The target is a Cupin 2 conserved barrel domain-containing protein from the Terrabacteria group.

Target sequence: MKLYEQHLFDGIGYQKLFHYNAWRVAILNYIDELDCDNITHFQAHLNTDEAFVLLEGEAIIFFLNEDQSIEAVSLQKNVVLNVKKGVYHNHTLSKDAKLLIIENEDTCDENSPHYELSLEQRAFIIKHKVG

The binder is an antibody Fv, starting from: VH: EVQLVQSGAEVKKPGSSVKVSCKASGGDFSFHVYSWVRQAPGQGLEWMGAILALLGITNYAQKFQGRVTITADESTSTAYMELSSLRSEDTAVYYCARFGTPYVDDDYWGQGTLVTVSS VL: NFMLTQPHSVSESPGKTVTISCTRSSGSRDFLDIQWYQQRPGSAPTTVIYENTKRPSGVPDRFSGSIDSSSNSASLTISGLKTEDEADYYCQSHYISGEVTIFGGGTKLTVL

Folding the sequences together gives this model.
Amino acid sequence: MKLYEQHLFDGIGYQKLFHYNAWRVAILNYIDELDCDNITHFQAHLNTDEAFVLLEGEAIIFFLNEDQSIEAVSLQKNVVLNVKKGVYHNHTLSKDAKLLIIENEDTCDENSPHYELSLEQRAFIIKHKVG
Amino acid sequence: EVQLVQSGAEVKKPGSSVKVSCKASGGDFSFHVYSWVRQAPGQGLEWMGAILALLGITNYAQKFQGRVTITADESTSTAYMELSSLRSEDTAVYYCARFGTPYVDDDYWGQGTLVTVSS
Amino acid sequence: NFMLTQPHSVSESPGKTVTISCTRSSGSRDFLDIQWYQQRPGSAPTTVIYENTKRPSGVPDRFSGSIDSSSNSASLTISGLKTEDEADYYCQSHYISGEVTIFGGGTKLTVL
Repeated sequence: MKLYEQHLFDGIGYQKLFHYNAWRVAILNYIDELDCDNITHFQAHLNTDEAFVLLEGEAIIFFLNEDQSIEAVSLQKNVVLNVKKGVYHNHTLSKDAKLLIIENEDTCDENSPHYELSLEQRAFIIKHKVG
Repeated sequence: EVQLVQSGAEVKKPGSSVKVSCKASGGDFSFHVYSWVRQAPGQGLEWMGAILALLGITNYAQKFQGRVTITADESTSTAYMELSSLRSEDTAVYYCARFGTPYVDDDYWGQGTLVTVSS
Repeated sequence: NFMLTQPHSVSESPGKTVTISCTRSSGSRDFLDIQWYQQRPGSAPTTVIYENTKRPSGVPDRFSGSIDSSSNSASLTISGLKTEDEADYYCQSHYISGEVTIFGGGTKLTVL
């Protein structure tokens, strides 16, 4: 009988580590699409909150406000930031960043619509390069 | 403060191209979106397209897709609009503009460039 | 895309108040973000209202903007009309998902 499991991920981008019933745990590392110059859209998860914990490096989470302005929030190391379901967001990471993510296991593209950014919204985001 | 200064008036033949410049001063040229708007004689304002200067990414109005090219040169803080296959109905004053956003309060307009297309 | 509809012309006497309407044709969005521009003959447009209701520095407080989300419309109101207010006025907004900027057809204000 296996008493526990250990998970490590040092690769590129997002990796689910495990799930239990409704929730899953993942690691997010840097990938080029998370450079602020390359962020073209935000995503909302209709069926889940999404909790982030910055473990290493630097990261910024962007939120779409109702007036279509963008709010930028720098993550603090070891502080849990919980993004509410239905909130359009994306994030930019420094190359050495590592984030812990918890959300519903059934999260997928079909329940996670995209919001395409305007040129003005991208102009705001590109000012927030980390690392 | 912020100023947009455009190149001078031009007279062009049908079928040719025109390239209008818009030099920005007093701002962070690369981190802004620059729009081009034209106005035919006696007509209203017509948006043509825009560019995010740092990335060179453009959006064009559908009417001008395929004929307009908008570029930016960061080293000279200058945006350009080139309109090809000119027709007499392209006779207009062409403006560059930097529109206000929730992050930037003020709009800035260039002085306008008259382009006359005649045989 | 949507259209912004303005009256072709309005007129009013010096000292009086005029209101210029701007109605958005599509009701798919609840948020209005309307700018108003003044253009005198031979000149580039200048901003008189941005973000629905705000005035740039140097614009007199007799210029005011308002919106009505229920009718999908905006209004520019000019009180204490002066002869120098005689100009063309354009409303402007943009279509968020397509990054397209839309101007209204313009309103010629005559001060008689």

The site centres on a target helix where hydrophobic Leu119, Ala123, Phe124 and Ile126 lie among charged Glu120, Arg122 and Lys127. Target Asp37 and the Glu66 to Ile70 stretch border it. Numbering is sequential along each chain rather than following an antibody scheme. All structures and mutation effects here are inferred from computational predictions, not measured. Each mutant is built on, and compared with, the best design so far, called the template.

## Mutant 1: heavy 55 and 103

Heavy p.Leu55Asp with heavy p.Tyr103Trp greatly underperforms the starting template in silico. Heavy Leu55 lies against target Asp37, while heavy Tyr103 meets target Ser69 and Phe124 and hydrogen-bonds to the Ile70 backbone. The mutant cannot be placed reliably. Repulsion between aspartates or the bulk of tryptophan could be responsible.

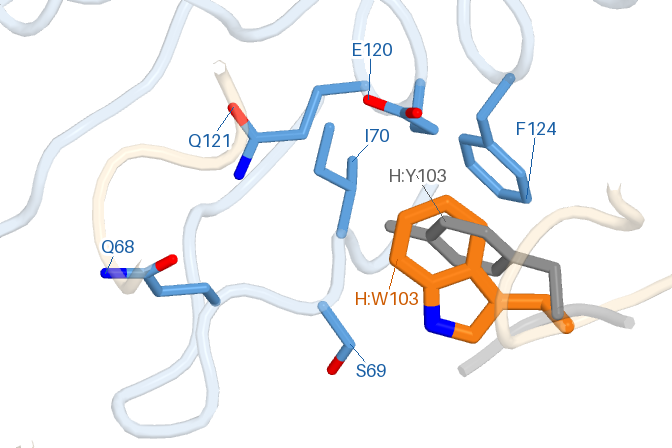
Heavy p.Tyr103Trp, with the old side chain gray, the new one orange, and target residues including Ser69, Ile70 and Phe124 blue. These views use one predicted model apiece and draw its polar contacts as dashes; the text follows the consensus of the predictions, so the two can differ.

## Mutant 2: heavy 105

Heavy p.Asp105Lys, a charge reversal in CDR-H3, underperforms by a wide margin in silico. The aspartate has no consistent target contact and the mutant's placement is uncertain, so contacts do not explain the loss.

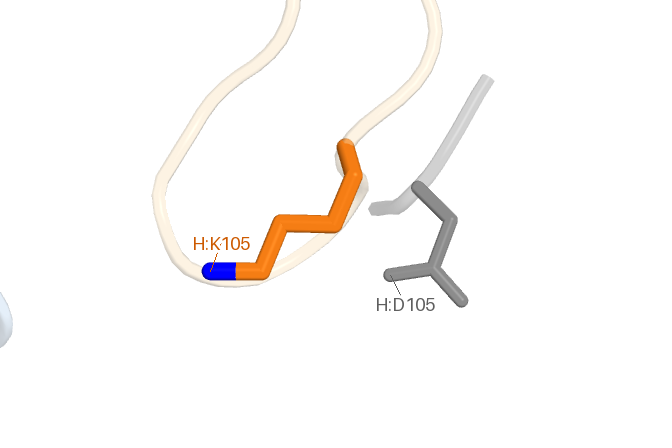
Heavy p.Asp105Lys, with no target residue near enough to draw.

## Mutant 3: heavy 31 and light 99

Together, heavy p.Phe31Tyr and light p.Glu99Asp outperform the template in silico and are carried forward. In CDR-H1, tyrosine preserves the ring's contact with target Ile126 and Lys127. In CDR-L3, where glutamate has no lasting partner, the shorter aspartate meets target Ser118 and Leu119 and hydrogen-bonds to the Leu119 backbone. Carboxylates suit the exposed amides at the start of a helix, a plausible benefit, although neither mutation is tested alone.

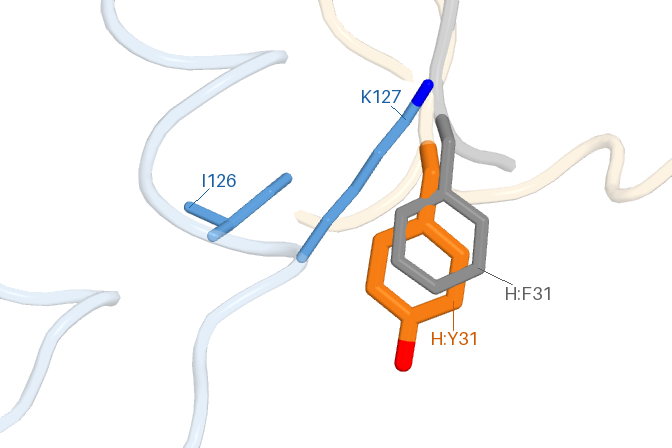
Heavy p.Phe31Tyr beside target Ile126 and Lys127.

## Mutant 4: heavy 31 and 59

Combining heavy p.Tyr31Val and heavy p.Asn59Tyr gives a mutant that severely underperforms in silico. In the template, heavy Tyr31 rests on target Ile126 and Lys127, and heavy Asn59 on target Leu119. No dependable arrangement emerges for the mutant. Valine may be too short, or tyrosine may crowd target Leu119.

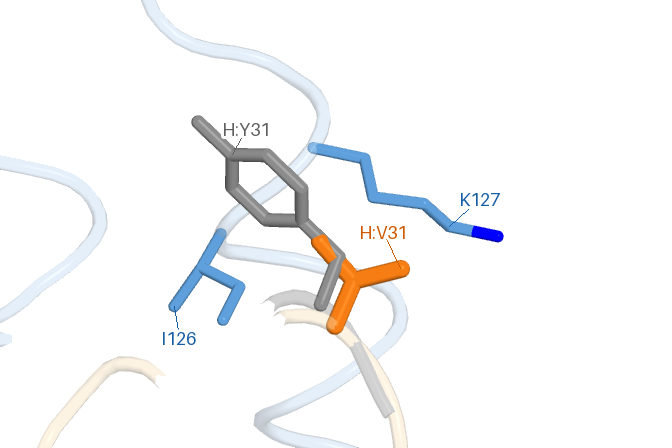
Heavy p.Tyr31Val beside target Ile126 and Lys127.

## Mutant 5: light 31 and 32

The CDR-L1 pair light p.Phe31Asn and light p.Leu32Phe outperforms in silico, giving a new template. Light Phe31 lies against target Asp67 and Gln68, whereas asparagine only brushes Glu66 and Asp67. Light residue 32 stays off the target. Heavy Ile57 gains target Arg122, but heavy Pro102, heavy Tyr103 and light Asp99 lose packing against target Ser69, Ile70 and Leu119, respectively. A small polar residue may suit the acidic loop better, though the contacts give no clear answer.

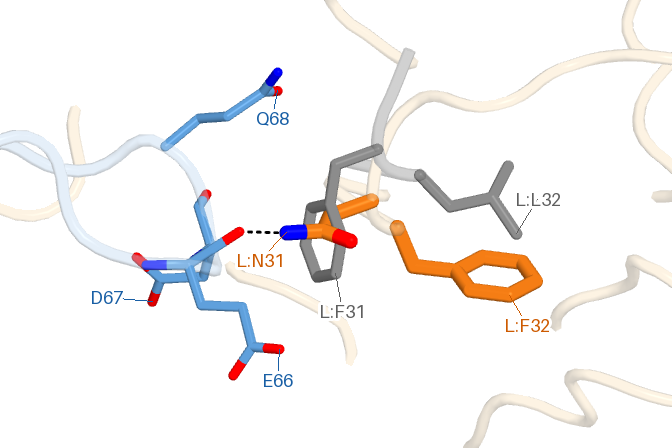
Light p.Phe31Asn and p.Leu32Phe near target Glu66, Asp67 and Gln68.

## Mutant 6: heavy 59 and light 96

With heavy p.Asn59Asp and light p.Ile96Met, the design underperforms in silico. Heavy residue 59 firms up its faint contact with target Leu119. Light residue 96 trades packing against target Gln68 for glancing contacts with Gln68, Tyr115, Ser118 and Gln121. Light Asp99 also loses target Ser118 and its backbone hydrogen bond. The cost may come from loosening CDR-L3 or from placing a charge against leucine.

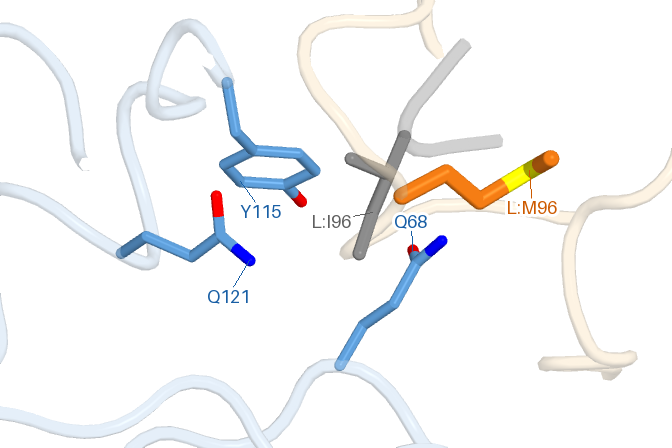
Light p.Ile96Met with target Gln68, Tyr115 and Gln121.

## Mutant 7: light 99

On its own, light p.Asp99Met strongly underperforms in silico. Aspartate contacts target Ser118 and bonds to the Leu119 backbone, while the methionine mutant has no trustworthy placement. This suggests that the polar contact matters and that a hydrophobic chain is a poor substitute.

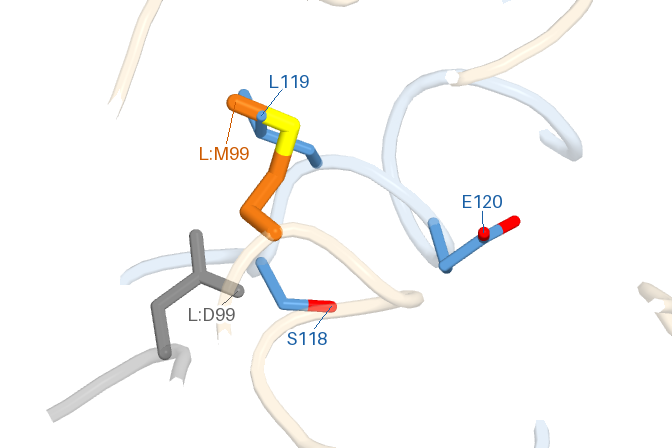
Light p.Asp99Met, laid onto the template's pose, with target Ser118, Leu119 and Glu120.

## Mutant 8: heavy 31 and 101

Heavy p.Tyr31Gly plus heavy p.Thr101Ile underperforms drastically in silico. Glycine removes the ring lying on target Ile126 and Lys127, and isoleucine replaces a polar threonine beside target Glu120. The resulting complex is too uncertain to read. As with mutant 4, loss of the ring is a suspect, but it is not isolated.

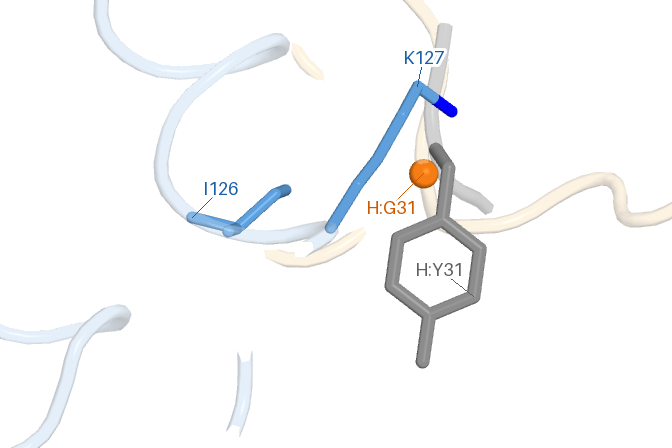
Heavy p.Tyr31Gly beside target Ile126 and Lys127.

## Mutant 9: heavy 103 and light 95

Heavy p.Tyr103Asn and light p.Tyr95Asp jointly outperform in silico, and both join the template. Asparagine keeps the hydrogen bond to the target Ile70 backbone and the Phe124 contact. It also gains target Ser69, as does neighbouring heavy Pro102. A compact amide may let CDR-H3 settle closer to the strand. Light residue 95 has no stable contact before or after, but could contribute indirectly.

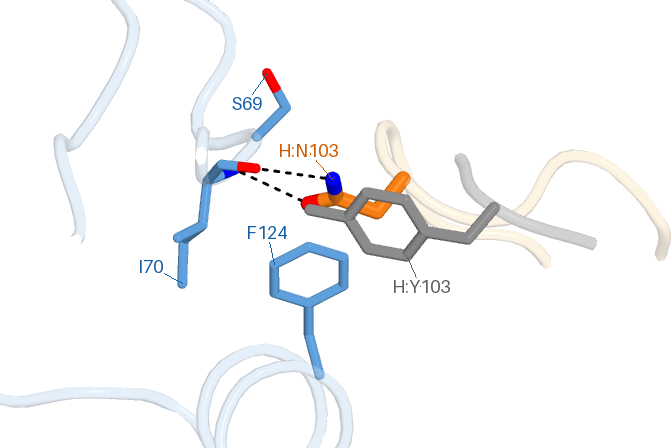
Heavy p.Tyr103Asn with target Ser69, Ile70 and Phe124.

## Mutant 10: heavy 50 and 103

The mutant carrying heavy p.Ala50Ile and heavy p.Asn103Met underperforms in silico. Isoleucine presses on target Leu119, which alanine only grazes. Methionine reaches further, to target Glu120 and Gln121, but gives up the Ile70 hydrogen bond. Light Asn31 loses a bond to the target Glu66 backbone, and light Ile96 leaves target Gln68. The added packing apparently fails to repay these losses.

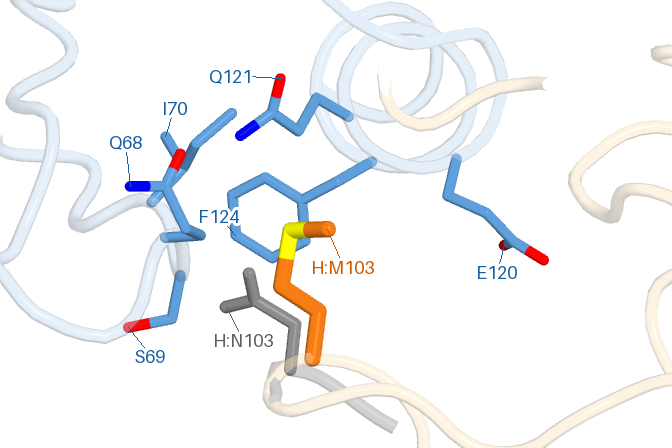
Heavy p.Asn103Met with target Ser69, Ile70, Glu120, Gln121 and Phe124.

## Mutant 11: heavy 52

Heavy p.Leu52Phe, in CDR-H2, greatly underperforms in silico. The ring keeps leucine's contacts with target Arg122, Ala123 and Ile126 and adds Leu119, while heavy Leu55 shifts from target Asp37 to Ile126. Phenylalanine may be too bulky here, displacing the loop even as it touches more of the helix.

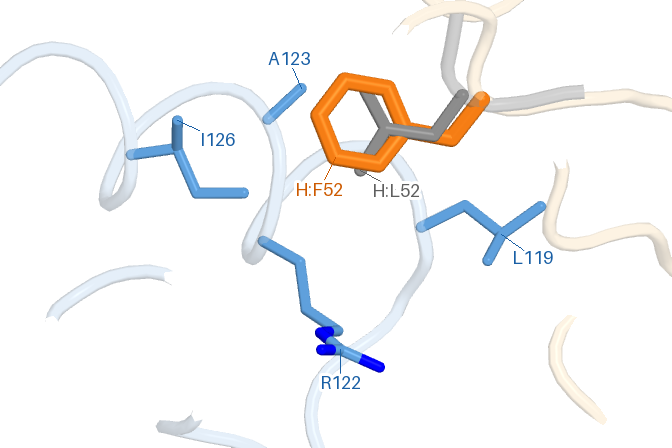
Heavy p.Leu52Phe against target Leu119, Arg122, Ala123 and Ile126.

## Mutant 12: heavy 54 and 55

Pairing heavy p.Leu54Gly with heavy p.Leu55Thr makes the design underperform sharply in silico. Glycine loses the contact with target Ile126. Threonine picks up that residue but leaves target Asp37. The smaller pair probably covers this edge of the site less well, and glycine may also loosen the loop.

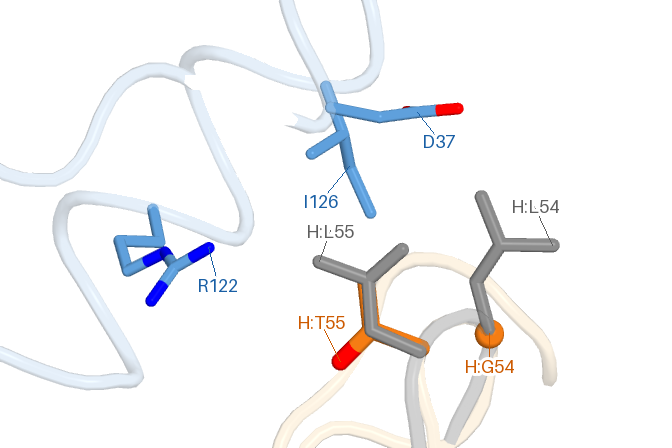
Heavy p.Leu54Gly and p.Leu55Thr near target Asp37, Arg122 and Ile126.

## Mutant 13: heavy 54

Heavy p.Leu54Lys outperforms the template in silico and is retained. Lysine keeps the contact with target Ile126 and adds a salt bridge to Asp37, and heavy Leu55 now reaches target Ile126 too. Lysine's dual character likely explains the gain: its hydrocarbon stem suits isoleucine, while its charged tip suits aspartate.

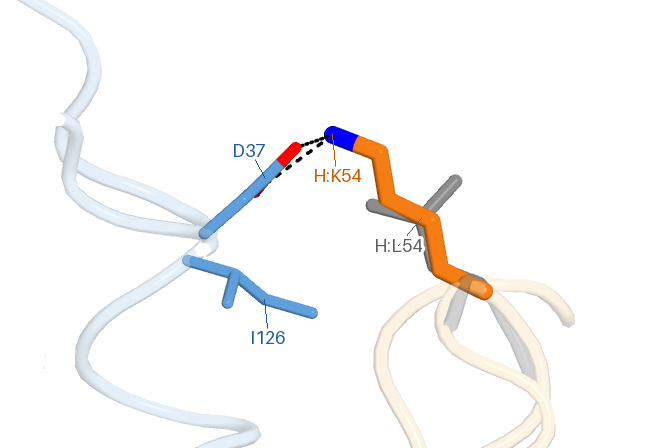
Heavy p.Leu54Lys with target Asp37 and Ile126.

## Mutant 14: heavy 50 and 58

Heavy p.Ala50Leu with heavy p.Thr58Tyr underperforms in silico. Both original residues skim target Leu119; leucine does no more, and tyrosine loses touch. Elsewhere, heavy Leu52 swaps target Arg122 for Leu119, and light Ile96 and Asp99 lose target Gln68 and Ser118, respectively. These shifts may outweigh a new hydrogen bond from heavy His32 to target Lys127 and contact between heavy Pro102 and target Gln68.

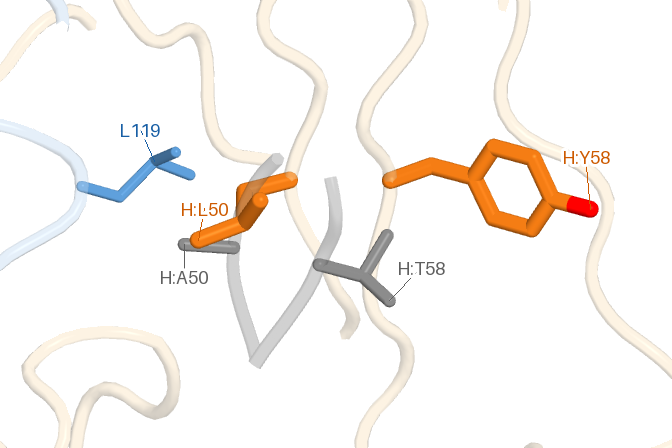
Heavy p.Ala50Leu and p.Thr58Tyr near target Leu119.

## Mutant 15: heavy 54 and 55

With heavy p.Lys54Ala and heavy p.Leu55Val, the design underperforms by a large margin in silico. Alanine forfeits the salt bridge to target Asp37 and scarcely reaches Ile126. Valine keeps target Asp37 but loses Ile126. Together with mutant 12, this suggests that the pair needs long side chains.

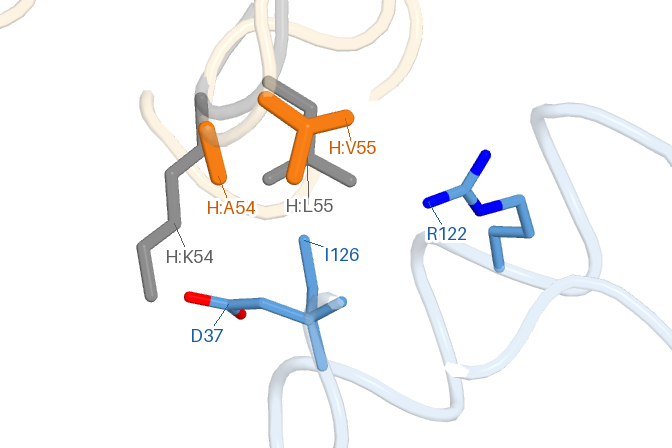
Heavy p.Lys54Ala and p.Leu55Val near target Asp37, Arg122 and Ile126.

## Mutant 16: heavy 103

Heavy p.Asn103Asp roughly matches the template in silico, so asparagine stays. Aspartate keeps target Phe124, loses Ser69 and the Ile70 hydrogen bond, and forms a salt bridge with Lys127. One polar interaction seems to compensate for another.

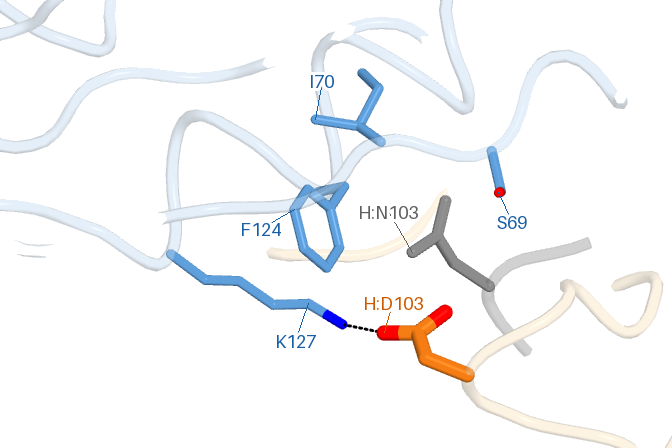
Heavy p.Asn103Asp with target Ser69, Ile70, Phe124 and Lys127.

## Mutant 17: heavy 102 and light 99

Heavy p.Pro102Asn combined with light p.Asp99Met underperforms in silico. The new asparagine keeps target Ser69 and adds packing and a backbone hydrogen bond at Ile70, but heavy Asn103 loses target Ser69 and Phe124. Methionine abandons target Ser118 and the Leu119 backbone for Glu116. Light Arg29 gains target Tyr115 and Glu116, and light Asp33 replaces light Ile96 at target Gln68. This rearrangement may partly offset the missing aspartate, although mutant 7 is an imperfect comparison because its template differs.

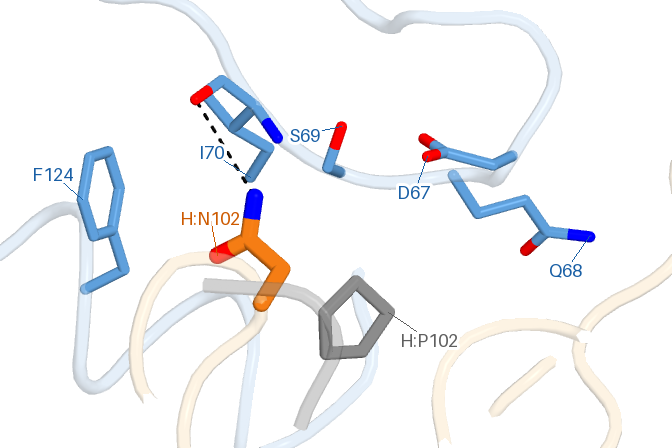
Heavy p.Pro102Asn with target Asp67, Gln68, Ser69, Ile70 and Phe124.

## The resulting design

Mutant 13 is the overall best and far outperforms the start in silico. It carries heavy p.Phe31Tyr, p.Leu54Lys and p.Tyr103Asn, with light p.Phe31Asn, p.Leu32Phe, p.Tyr95Asp and p.Glu99Asp.

Final sequence: VH: EVQLVQSGAEVKKPGSSVKVSCKASGGDFSYHVYSWVRQAPGQGLEWMGAILAKLGITNYAQKFQGRVTITADESTSTAYMELSSLRSEDTAVYYCARFGTPNVDDDYWGQGTLVTVSS VL: NFMLTQPHSVSESPGKTVTISCTRSSGSRDNFDIQWYQQRPGSAPTTVIYENTKRPSGVPDRFSGSIDSSSNSASLTISGLKTEDEADYYCQSHDISGDVTIFGGGTKLTVL

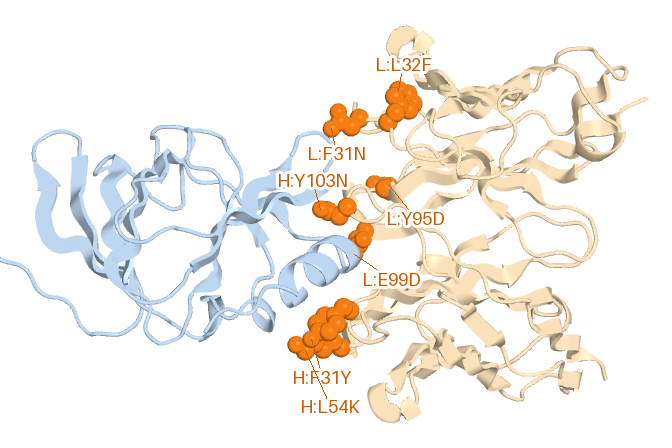
The whole final complex, with the target pale blue, the binder pale orange and side chains that differ from the start as orange spheres.

Against the target helix, the predictions favor fitted packing: an aromatic at heavy 31 and leucine at heavy 52, supported by heavy Val33, Ile57 and Thr101. Where target Ile126 adjoins Asp37, they favor lysine at heavy 54 beside leucine at heavy 55.

They also favor compact polar anchors: aspartate at light 99 for the target Leu119 backbone, and asparagine or aspartate at heavy 103 for the target Ile70 backbone or Lys127, respectively. Heavy Pro102 and light Ile96 cover the adjoining strand.

The clearest changes to avoid, each predicted to be costly alone, are phenylalanine at heavy 52, methionine at light 99 and lysine at heavy 105. Paired mutations argue more tentatively against shrinking heavy 31, 54 or 55, or enlarging heavy 50. At this site, the predictions favor matched size and polarity over simply touching more of the target.